# Redesigning a Minibinder Against an Asp23/Gls24 Family Protein

Target, an Asp23/Gls24 family envelope stress response protein from *Mahella* (possibly one domain of it): MDIVNELGKIRIADEVIARIAGISASQCNGIVGMASKRATDGIVELLGMENVTKGIRVNNKEDQLTIDLYVVIKFGMSIEQTAQAVMDKVRHDMKELTGLEPTTVNVIVEGIEF

Starting binder, a 79-residue minibinder: NNEPVKLTPKEKAFVEKIVKLAPFLVEVNGGEPVTIEAYMPKKHEERVAKALRQRGLEVEVEEEDGLAKLIITAKEPNQ

Here is the predicted structure of the unmutated complex.
């Protein structure tokens, strides 16, 4: 993944992009954390920050950057408002830190934590 | 040398982008050192590399495809 400006470019691994997105989402009010489903029984597992990228898919093809975030939301939070805040935060931080604007940011709610 | 390197506006913007990104990338990497690769026309190499080093970053210089390639190592700052 290359950040391009007038002087030159900065190369960043897609893993870094995924980590930025995961940290940004985790800072949003109402987000418990990133999530993955366990293959053996489909139980949703909360990911520690060391594994945050397992709950994130980054696809960068033909100048289209798509970020899919799999999250658990706190009980009592508006799912729609929380998801929108996550999308806004991820877009903002990604642009601020890297200069990249994601083409698509999707928030997939895997569960609600009581 | 503690004197700030004089940079063109484009060079300064590039250096500041890397300096801003570096501590965040270290945090993302669990506090472990991270490598950033930067590419620019060779005429900017010396000033940009010196400026980055003065900001506390380790910089190695290579050439790739006729461009200067800076291999920049960011580390967690000492407390």
């Amino acid at each position: 993944m290359d950040i391009v400006n007038e002087l030159g470019k900065i190369r960043i691994a897609d893993e870094v992009i995924a980590r930025i997105a995961g940290i940004s989402a985790s800072q949003c009010n109402g987000i418990v954390g990133m999530a993955s489903k366990r293959a053996t029984d489909g139980i949703v597992e909360l990911l520690g920050m060391e594994n945050v990228t397992k709950g994130i898919r980054v696809n960068n093809k033909e100048d289209q950057l798509t970020i899919d975030l799999y999250v658990v939301i706190k009980f009592g939070m508006s799912i729609e408002q929380t998801a929108q805040a996550v999308m806004d935060k991820v877009r903002h931080d990604m642009k601020e830190l890297t200069g990249l604007e994601p083409t698509t940011v999707n928030v997939i709610v895997e569960g609600i934590e009581f | 040398n503690n004197e700030p390197v004089k940079l063109t506006p484009k060079e300064k913007a590039f250096v500041e982008k890397i300096v801003k990104l570096a501590p965040f990338l270290v945090e993302v990497n669990g506090g472990e050192p991270v490598t950033i690769e930067a590419y620019m026309p060779k005429k900017h190499e010396e000033r940009v590399a010196k400026a980055l080093r003065q900001r506390g970053l380790e910089v190695e210089v290579e050439e790739e495809d006729g461009l200067a390639k800076l291999i920049i190592t960011a580390k967690e700052p000492n407390q």

Every structure and every verdict on binding below is computed; nothing here has been measured.

The site on the target combines a strand segment, running roughly from Ile3 to Ile12, with a helix carrying Val16, Arg19, Ile20 and Ile23, and a second helix reaching Leu97. It is largely greasy, with charges at Glu6, Lys9, Arg11 and Glu96. The binder lays its first helix across this surface, with Phe14 near the middle. Its first strand pairs with the target's strand through Glu37 and Tyr39, while Met40 and His44 reach the target's Leu7.

## Trial 1

The changes are tryptophan in place of Phe14, arginine in place of Lys17 and valine in place of Leu21, all on helix 1. Phe14 packs against the target's Asn5, Leu7, Gly8, Lys9 and Ile10; Lys17 lies on Ile10 and Leu21 on Ile12. The variant is predicted to bind worse, so the starting design remains the best design so far. The model offers no reliable placement from which to read new contacts. Tryptophan's extra bulk may not fit where phenylalanine does.

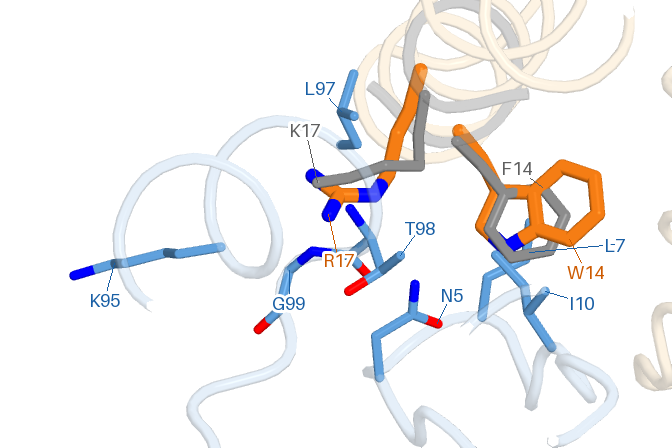
Tryptophan in place of Phe14 and arginine in place of Lys17, with old side chains gray, new ones orange and target residues, including Leu7 and Ile10, blue. Throughout, dashed lines are the polar contacts of just the one model drawn; only those that persist from model to model count as bonds in the text.

## Trial 2

Valine replaces Phe14 and leucine replaces Lys17, the same two helix positions touching the same target residues as before. Together the changes are predicted to weaken binding, and neither is kept. Again the pose is too uncertain to show contacts. Valine is much smaller than phenylalanine and has no ring, so it probably covers less of the greasy surface.

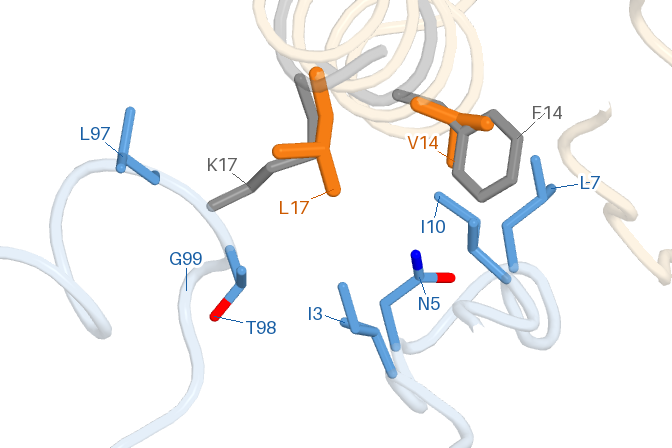
Valine in place of Phe14 and leucine in place of Lys17, near the target's Asn5, Leu7 and Ile10.

## Trial 3

Aspartate takes the place of both Lys10 and Glu11 at the start of helix 1, and histidine that of Tyr39 on strand 1. Lys10 forms a salt bridge with the target's Glu6, and Glu11 packs on Leu7. Tyr39 pairs its backbone with that of Lys9, packs on Lys9 and Arg11, and hydrogen-bonds to Arg11. This variant is predicted to bind worse and is set aside. No trustworthy interface emerges, but a negative charge at position 10 would likely repel Glu6.

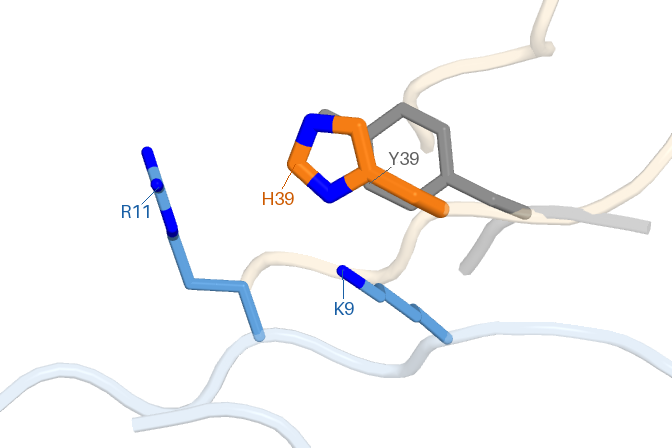
Histidine in place of Tyr39, beside the target's Lys9 and Arg11.

## Trial 4

Here aspartate replaces Glu11 and Glu37, and leucine replaces His44 on helix 2. Glu11 and His44 both pack on the target's Leu7, while Glu37 makes a backbone hydrogen bond with Arg11. Binding is predicted to weaken, and the best design so far stands. The new contacts cannot be resolved. One possible factor is aspartate's shorter side chain, which reaches less far than glutamate's.

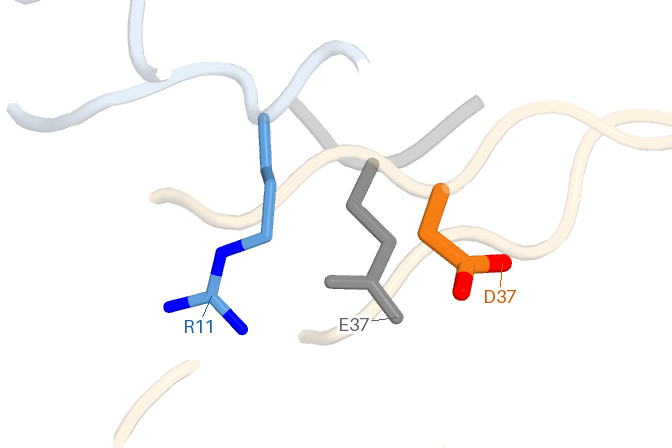
Aspartate in place of Glu37, beside the target's Arg11.

## Trial 5

Phenylalanine replaces two neighbors on strand 1: Tyr39, with its contacts to the target's Lys9 and Arg11, and Met40, which packs on Leu7. The pair is predicted to strengthen binding, and both changes are carried forward. Phe39 keeps the backbone pairing with Lys9 and the packing on Lys9 and Arg11, but loses tyrosine's hydrogen bond to Arg11. Phe40 still covers Leu7, and the binder's Ile36 now packs on Ile12. Added aromatic surface may help, though the two changes cannot be separated.

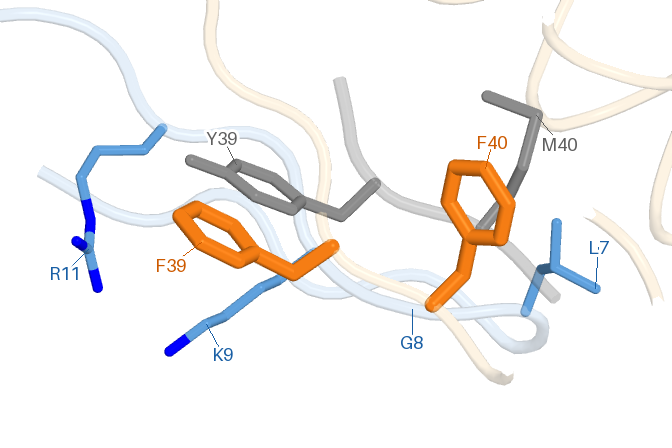
Phenylalanine in place of Tyr39 and Met40, near the target's Leu7, Lys9 and Arg11.

## Trial 6

Glutamate replaces Val28, near the end of helix 1, and methionine replaces His44. Val28 nestles against the target's Arg19, Ile20 and Ile23; His44 sits on Leu7. The variant is predicted to bind far worse, so both changes are dropped. Its placement is unreliable. A likely contributor is the charge at position 28, which is costly to bury beside two isoleucines.

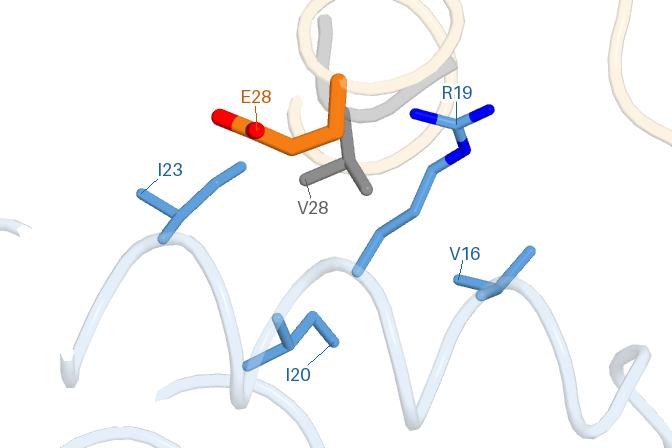
Glutamate in place of Val28, laid onto the earlier design's pose, near the target's Arg19, Ile20 and Ile23.

## Trial 7

The changes are arginine for Phe14, glutamine for Val28 and valine for Glu37. The first two old residues cover greasy parts of the target, around Leu7 and Ile10 and around Ile20 and Ile23; Glu37 supplies a backbone hydrogen bond to Arg11. Binding is predicted to weaken greatly, and the best design so far is unchanged. No dependable contacts can be listed. Putting polar side chains at two greasy positions at once plausibly accounts for much of the loss.

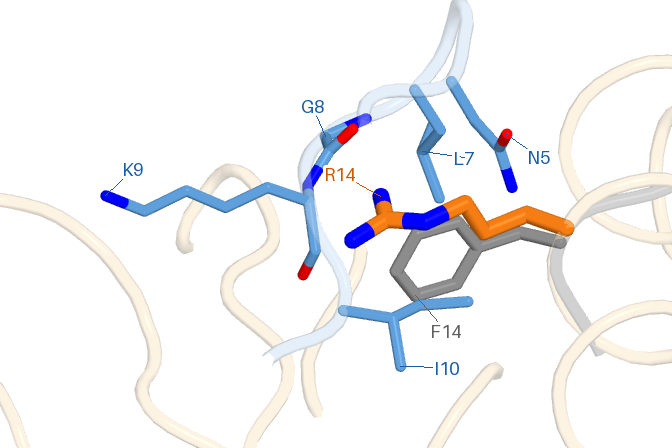
Arginine in place of Phe14, laid onto the earlier design's pose, near the target's Leu7, Lys9 and Ile10.

## Trial 8

Three helix 1 residues change: aspartate for Glu11, threonine for Ile18 and phenylalanine for Leu21. Glu11 packs on the target's Leu7 and Ile18 on Ile10, while Leu21 lightly touches Ile3, Ile12 and Leu97. The result is predicted to bind far worse and goes no further. The interface is not confidently modelled. Threonine is more polar than isoleucine, which may suit Ile10 poorly.

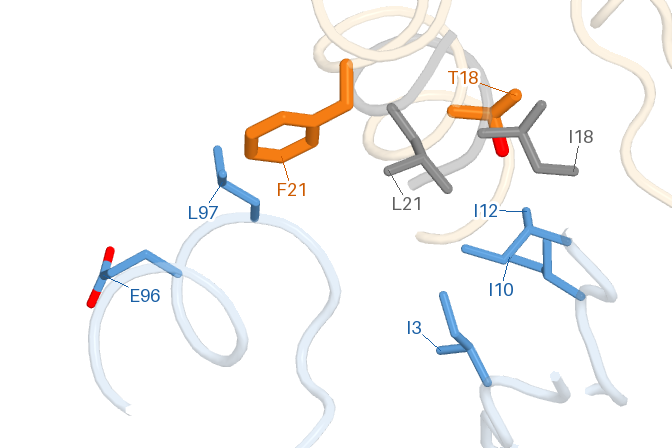
Phenylalanine in place of Leu21 and threonine in place of Ile18, laid onto the earlier design's pose, near the target's Ile10, Ile12 and Leu97.

## Trial 9

Arginine replaces Lys10, leucine replaces Phe24 and phenylalanine replaces Leu25. Lys10 packs on the target's Glu6, Phe24 on Ile20 and Leu97, and Leu25 only grazes Ile12 and Val16. Predicted binding is essentially unchanged, and the changes are not kept. Arg10 forms a salt bridge with Glu6, and Phe25 packs on Ile12, Val16 and Thr98. Leu24, however, loses Ile20, and the binder's Ile36 loses Ile12. Gains and losses may roughly cancel.

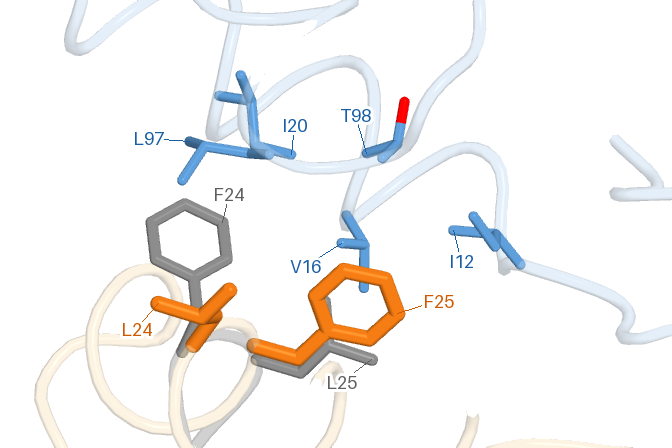
Phenylalanine in place of Leu25 and leucine in place of Phe24, near the target's Ile12, Val16, Ile20 and Leu97.

## Trial 10

Leucine replaces Lys17, lysine replaces Ala38 and valine replaces Pro41. Lys17 packs on the target's Ile10 and hydrogen-bonds to the backbone of Thr98; Ala38 brushes Lys9 and Ile10, and Pro41 brushes Leu7. This combination is predicted to bind far worse and is rejected. Its contacts remain unresolved. Leucine cannot replace lysine's side-chain hydrogen bond, and a lysine at 38 would bring positive charge close to Lys9.

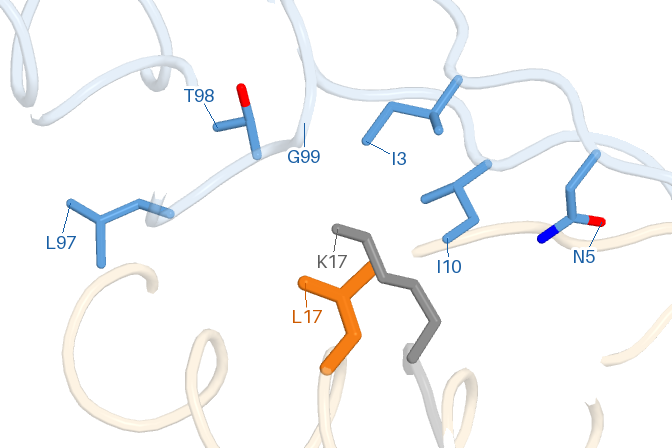
Leucine in place of Lys17, near the target's Ile10, Leu97 and Thr98.

## Trial 11

Asparagine replaces Phe24, isoleucine replaces Glu37 and glutamate replaces Pro41. Phe24 packs on the target's Ile20 and Leu97, Glu37 pairs through its backbone with Arg11, and Pro41 slightly touches Leu7. Binding is predicted to strengthen greatly, and all three changes are carried forward. Asn24 hydrogen-bonds to the backbone of Leu97 while still packing on it; Ile37 keeps the backbone pairing, and Glu41 has no lasting contact. Binder residues Leu21 and Leu25 gain Thr98 and Ile12, while Phe39 loses Lys9. Asparagine's new hydrogen bond is a plausible contributor, not a proven one.

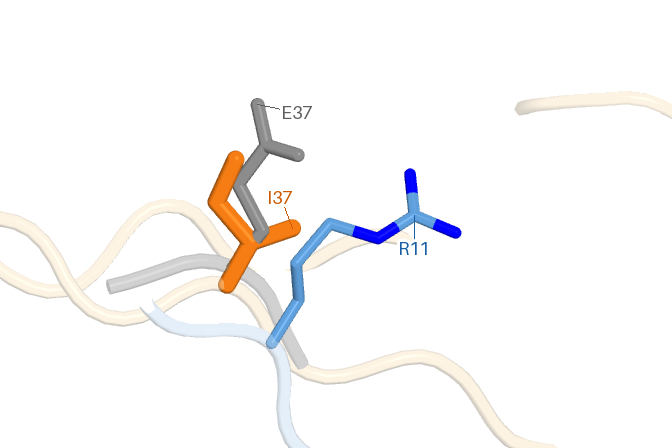
Isoleucine in place of Glu37, beside the target's Arg11.

## Trial 12

Glutamine replaces Lys10, valine replaces Ala38 and proline replaces Phe39. Lys10 holds its salt bridge with the target's Glu6, Ala38 grazes Lys9, and Phe39 pairs its backbone with Lys9 while packing on Arg11. The variant is predicted to bind far worse, leaving the best design so far in place. No firm pose results. Proline commonly disrupts strand pairing, and neutral glutamine cannot form a salt bridge.

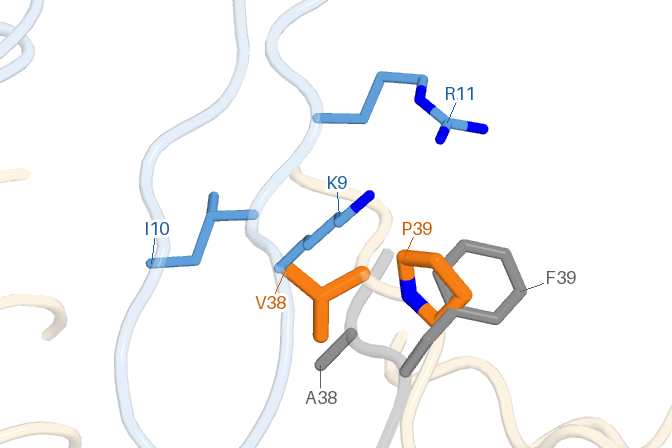
Proline in place of Phe39 and valine in place of Ala38, near the target's Lys9, Ile10 and Arg11.

## Trial 13

Alanine replaces Lys17, arginine replaces Leu25 and tyrosine replaces Phe40. Lys17 packs on the target's Ile3 and Ile10, Leu25 on Ile12 and Phe40 on Leu7. A large loss of binding is predicted, and none of the changes survives. Where the new side chains would settle is unclear. Arginine's charge is probably a poor match for Ile12.

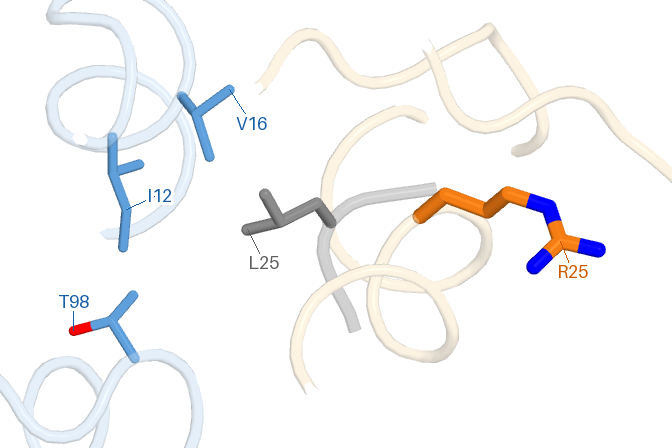
Arginine in place of Leu25, near the target's Ile12, Val16 and Thr98.

## Trial 14

Tyrosine returns in place of Phe39, and isoleucine replaces Val48 on helix 2. Phe39 pairs with the target's Lys9 and packs on Arg11; Val48 makes only light contact with Leu7. The pair is predicted to bind worse and is not adopted. Tyr39 retains the backbone hydrogen bond but no longer packs on Arg11, whereas Ile48 now packs on Leu7. The lost packing may outweigh the gain.

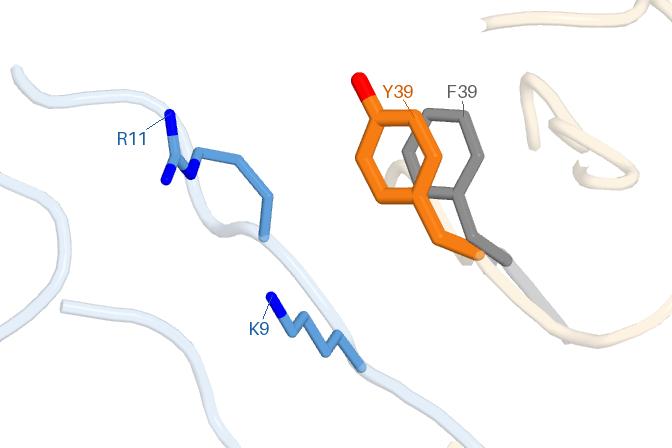
Tyrosine in place of Phe39, beside the target's Lys9 and Arg11.

## Trial 15

Isoleucine replaces Leu21 and Leu25, and lysine replaces Asn24. Leu21 packs on the target's Thr98, Leu25 on Ile12, and Asn24 on Leu97, whose backbone it also hydrogen-bonds. Binding is predicted to weaken, so the changes are discarded. Ile25 adds Val16, but Ile21 makes only loose contacts, and the binder's Lys17 loses Ile3. Lys24 still packs on Leu97 without the hydrogen bond, a loss that may matter.

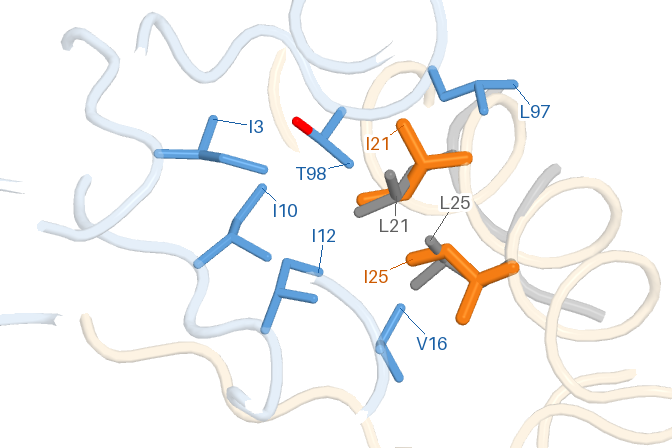
Isoleucine in place of Leu21 and Leu25, near the target's Ile3, Ile12, Val16 and Thr98.

## Trial 16

Lysine replaces Pro23, leucine replaces Val26 and glutamate replaces Thr35. Pro23 and Val26 have no steady contact with the target, and Thr35 barely reaches Arg11. The variant is predicted to bind better, and its three changes are carried forward. None of the new residues holds a lasting target contact. Elsewhere in the binder, Leu21 gains Ile3 and Phe14 loses Lys9. These contacts do not explain the improvement.

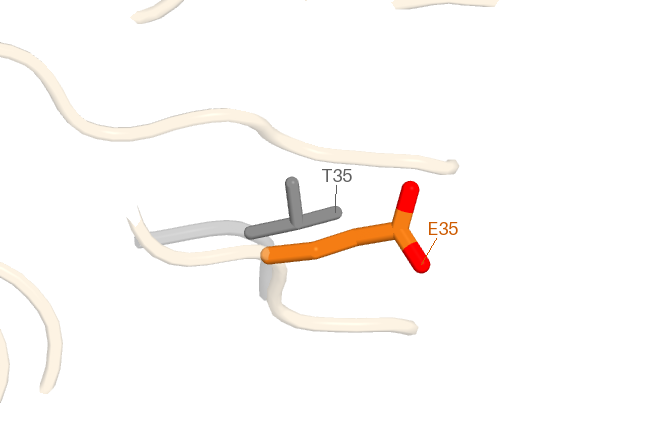
Glutamate in place of Thr35, with no target residue close enough to be drawn.

## Trial 17

Proline replaces Glu11, methionine replaces Val28 and tyrosine replaces Phe39. Glu11 packs on the target's Leu7, Val28 on Arg19 and Ile20, and Phe39 on Arg11 while its backbone pairs with Lys9. This variant is predicted to bind far worse, and the best design so far stands. Pro11 touches nothing steadily, Met28 shifts to Ile23 and Leu97, and Tyr39 loses the backbone pairing. The binder's Lys10, Phe14 and Ile18 also lose contacts, with Glu6, Asn5 and Ile10 respectively. Proline tends to disturb helices, which may be part of the cause.

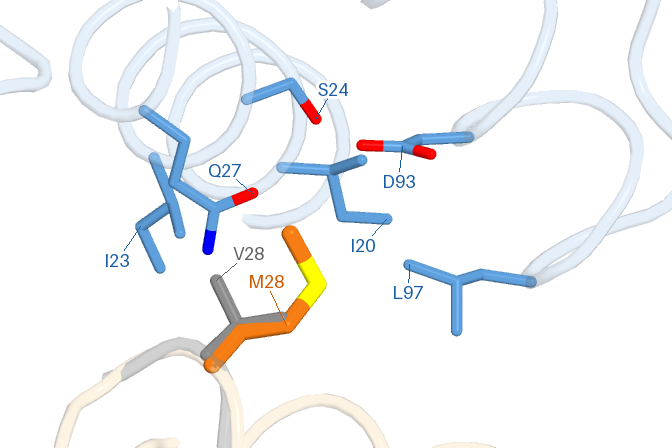
Methionine in place of Val28, with the old binder laid onto the new pose, near the target's Ile20, Ile23 and Leu97.

## The Final Design

The overall best is the design from Trial 16, predicted to bind far better than the start: NNEPVKLTPKEKAFVEKIVKLAKNLLEVNGGEPVEIIAFFEKKHEERVAKALRQRGLEVEVEEEDGLAKLIITAKEPNQ

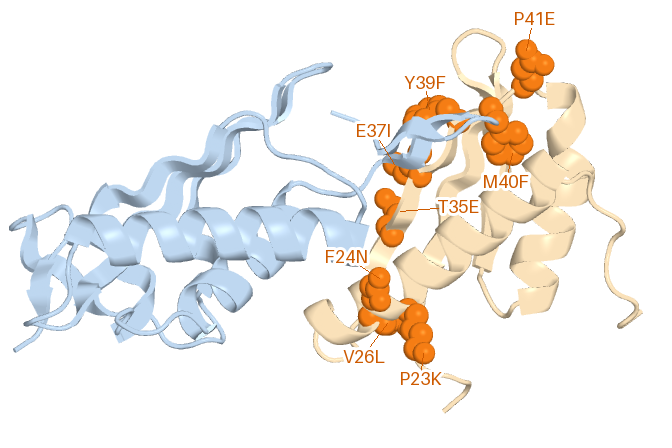
The whole final complex, with the target pale blue, the binder pale orange and the side chains that differ from the start shown as orange spheres.

## What This Target Wants from a Binder

The predictions favor a greasy helix face against the target's isoleucines and leucines. Phenylalanine at 14 outlasts tryptophan, valine and arginine; leucine at 21 outlasts valine, phenylalanine and isoleucine; valine at 28 outlasts glutamate, glutamine and methionine. Position 25 suits leucine, perhaps phenylalanine, but arginine there accompanies a large loss. All these replacements were tried alongside others, so each lesson is a tendency.

Polar side chains belong at particular points. A positive charge at 10 suits the target's Glu6: arginine appears tolerable, while aspartate and glutamine appear in weaker designs. Lysine at 17 and glutamate at 11 were never replaced with profit. Asparagine at 24 can bond to the backbone of Leu97.

On the strand, the favored residues are isoleucine at 37 and phenylalanine at 39 and 40, with the backbone pairing to Arg11 and Lys9 intact. Avoid proline at 39, and be wary of returning tyrosine there. The gains at 23, 26 and 35 came as a group and without target contacts, so they offer no clear rule about side chains.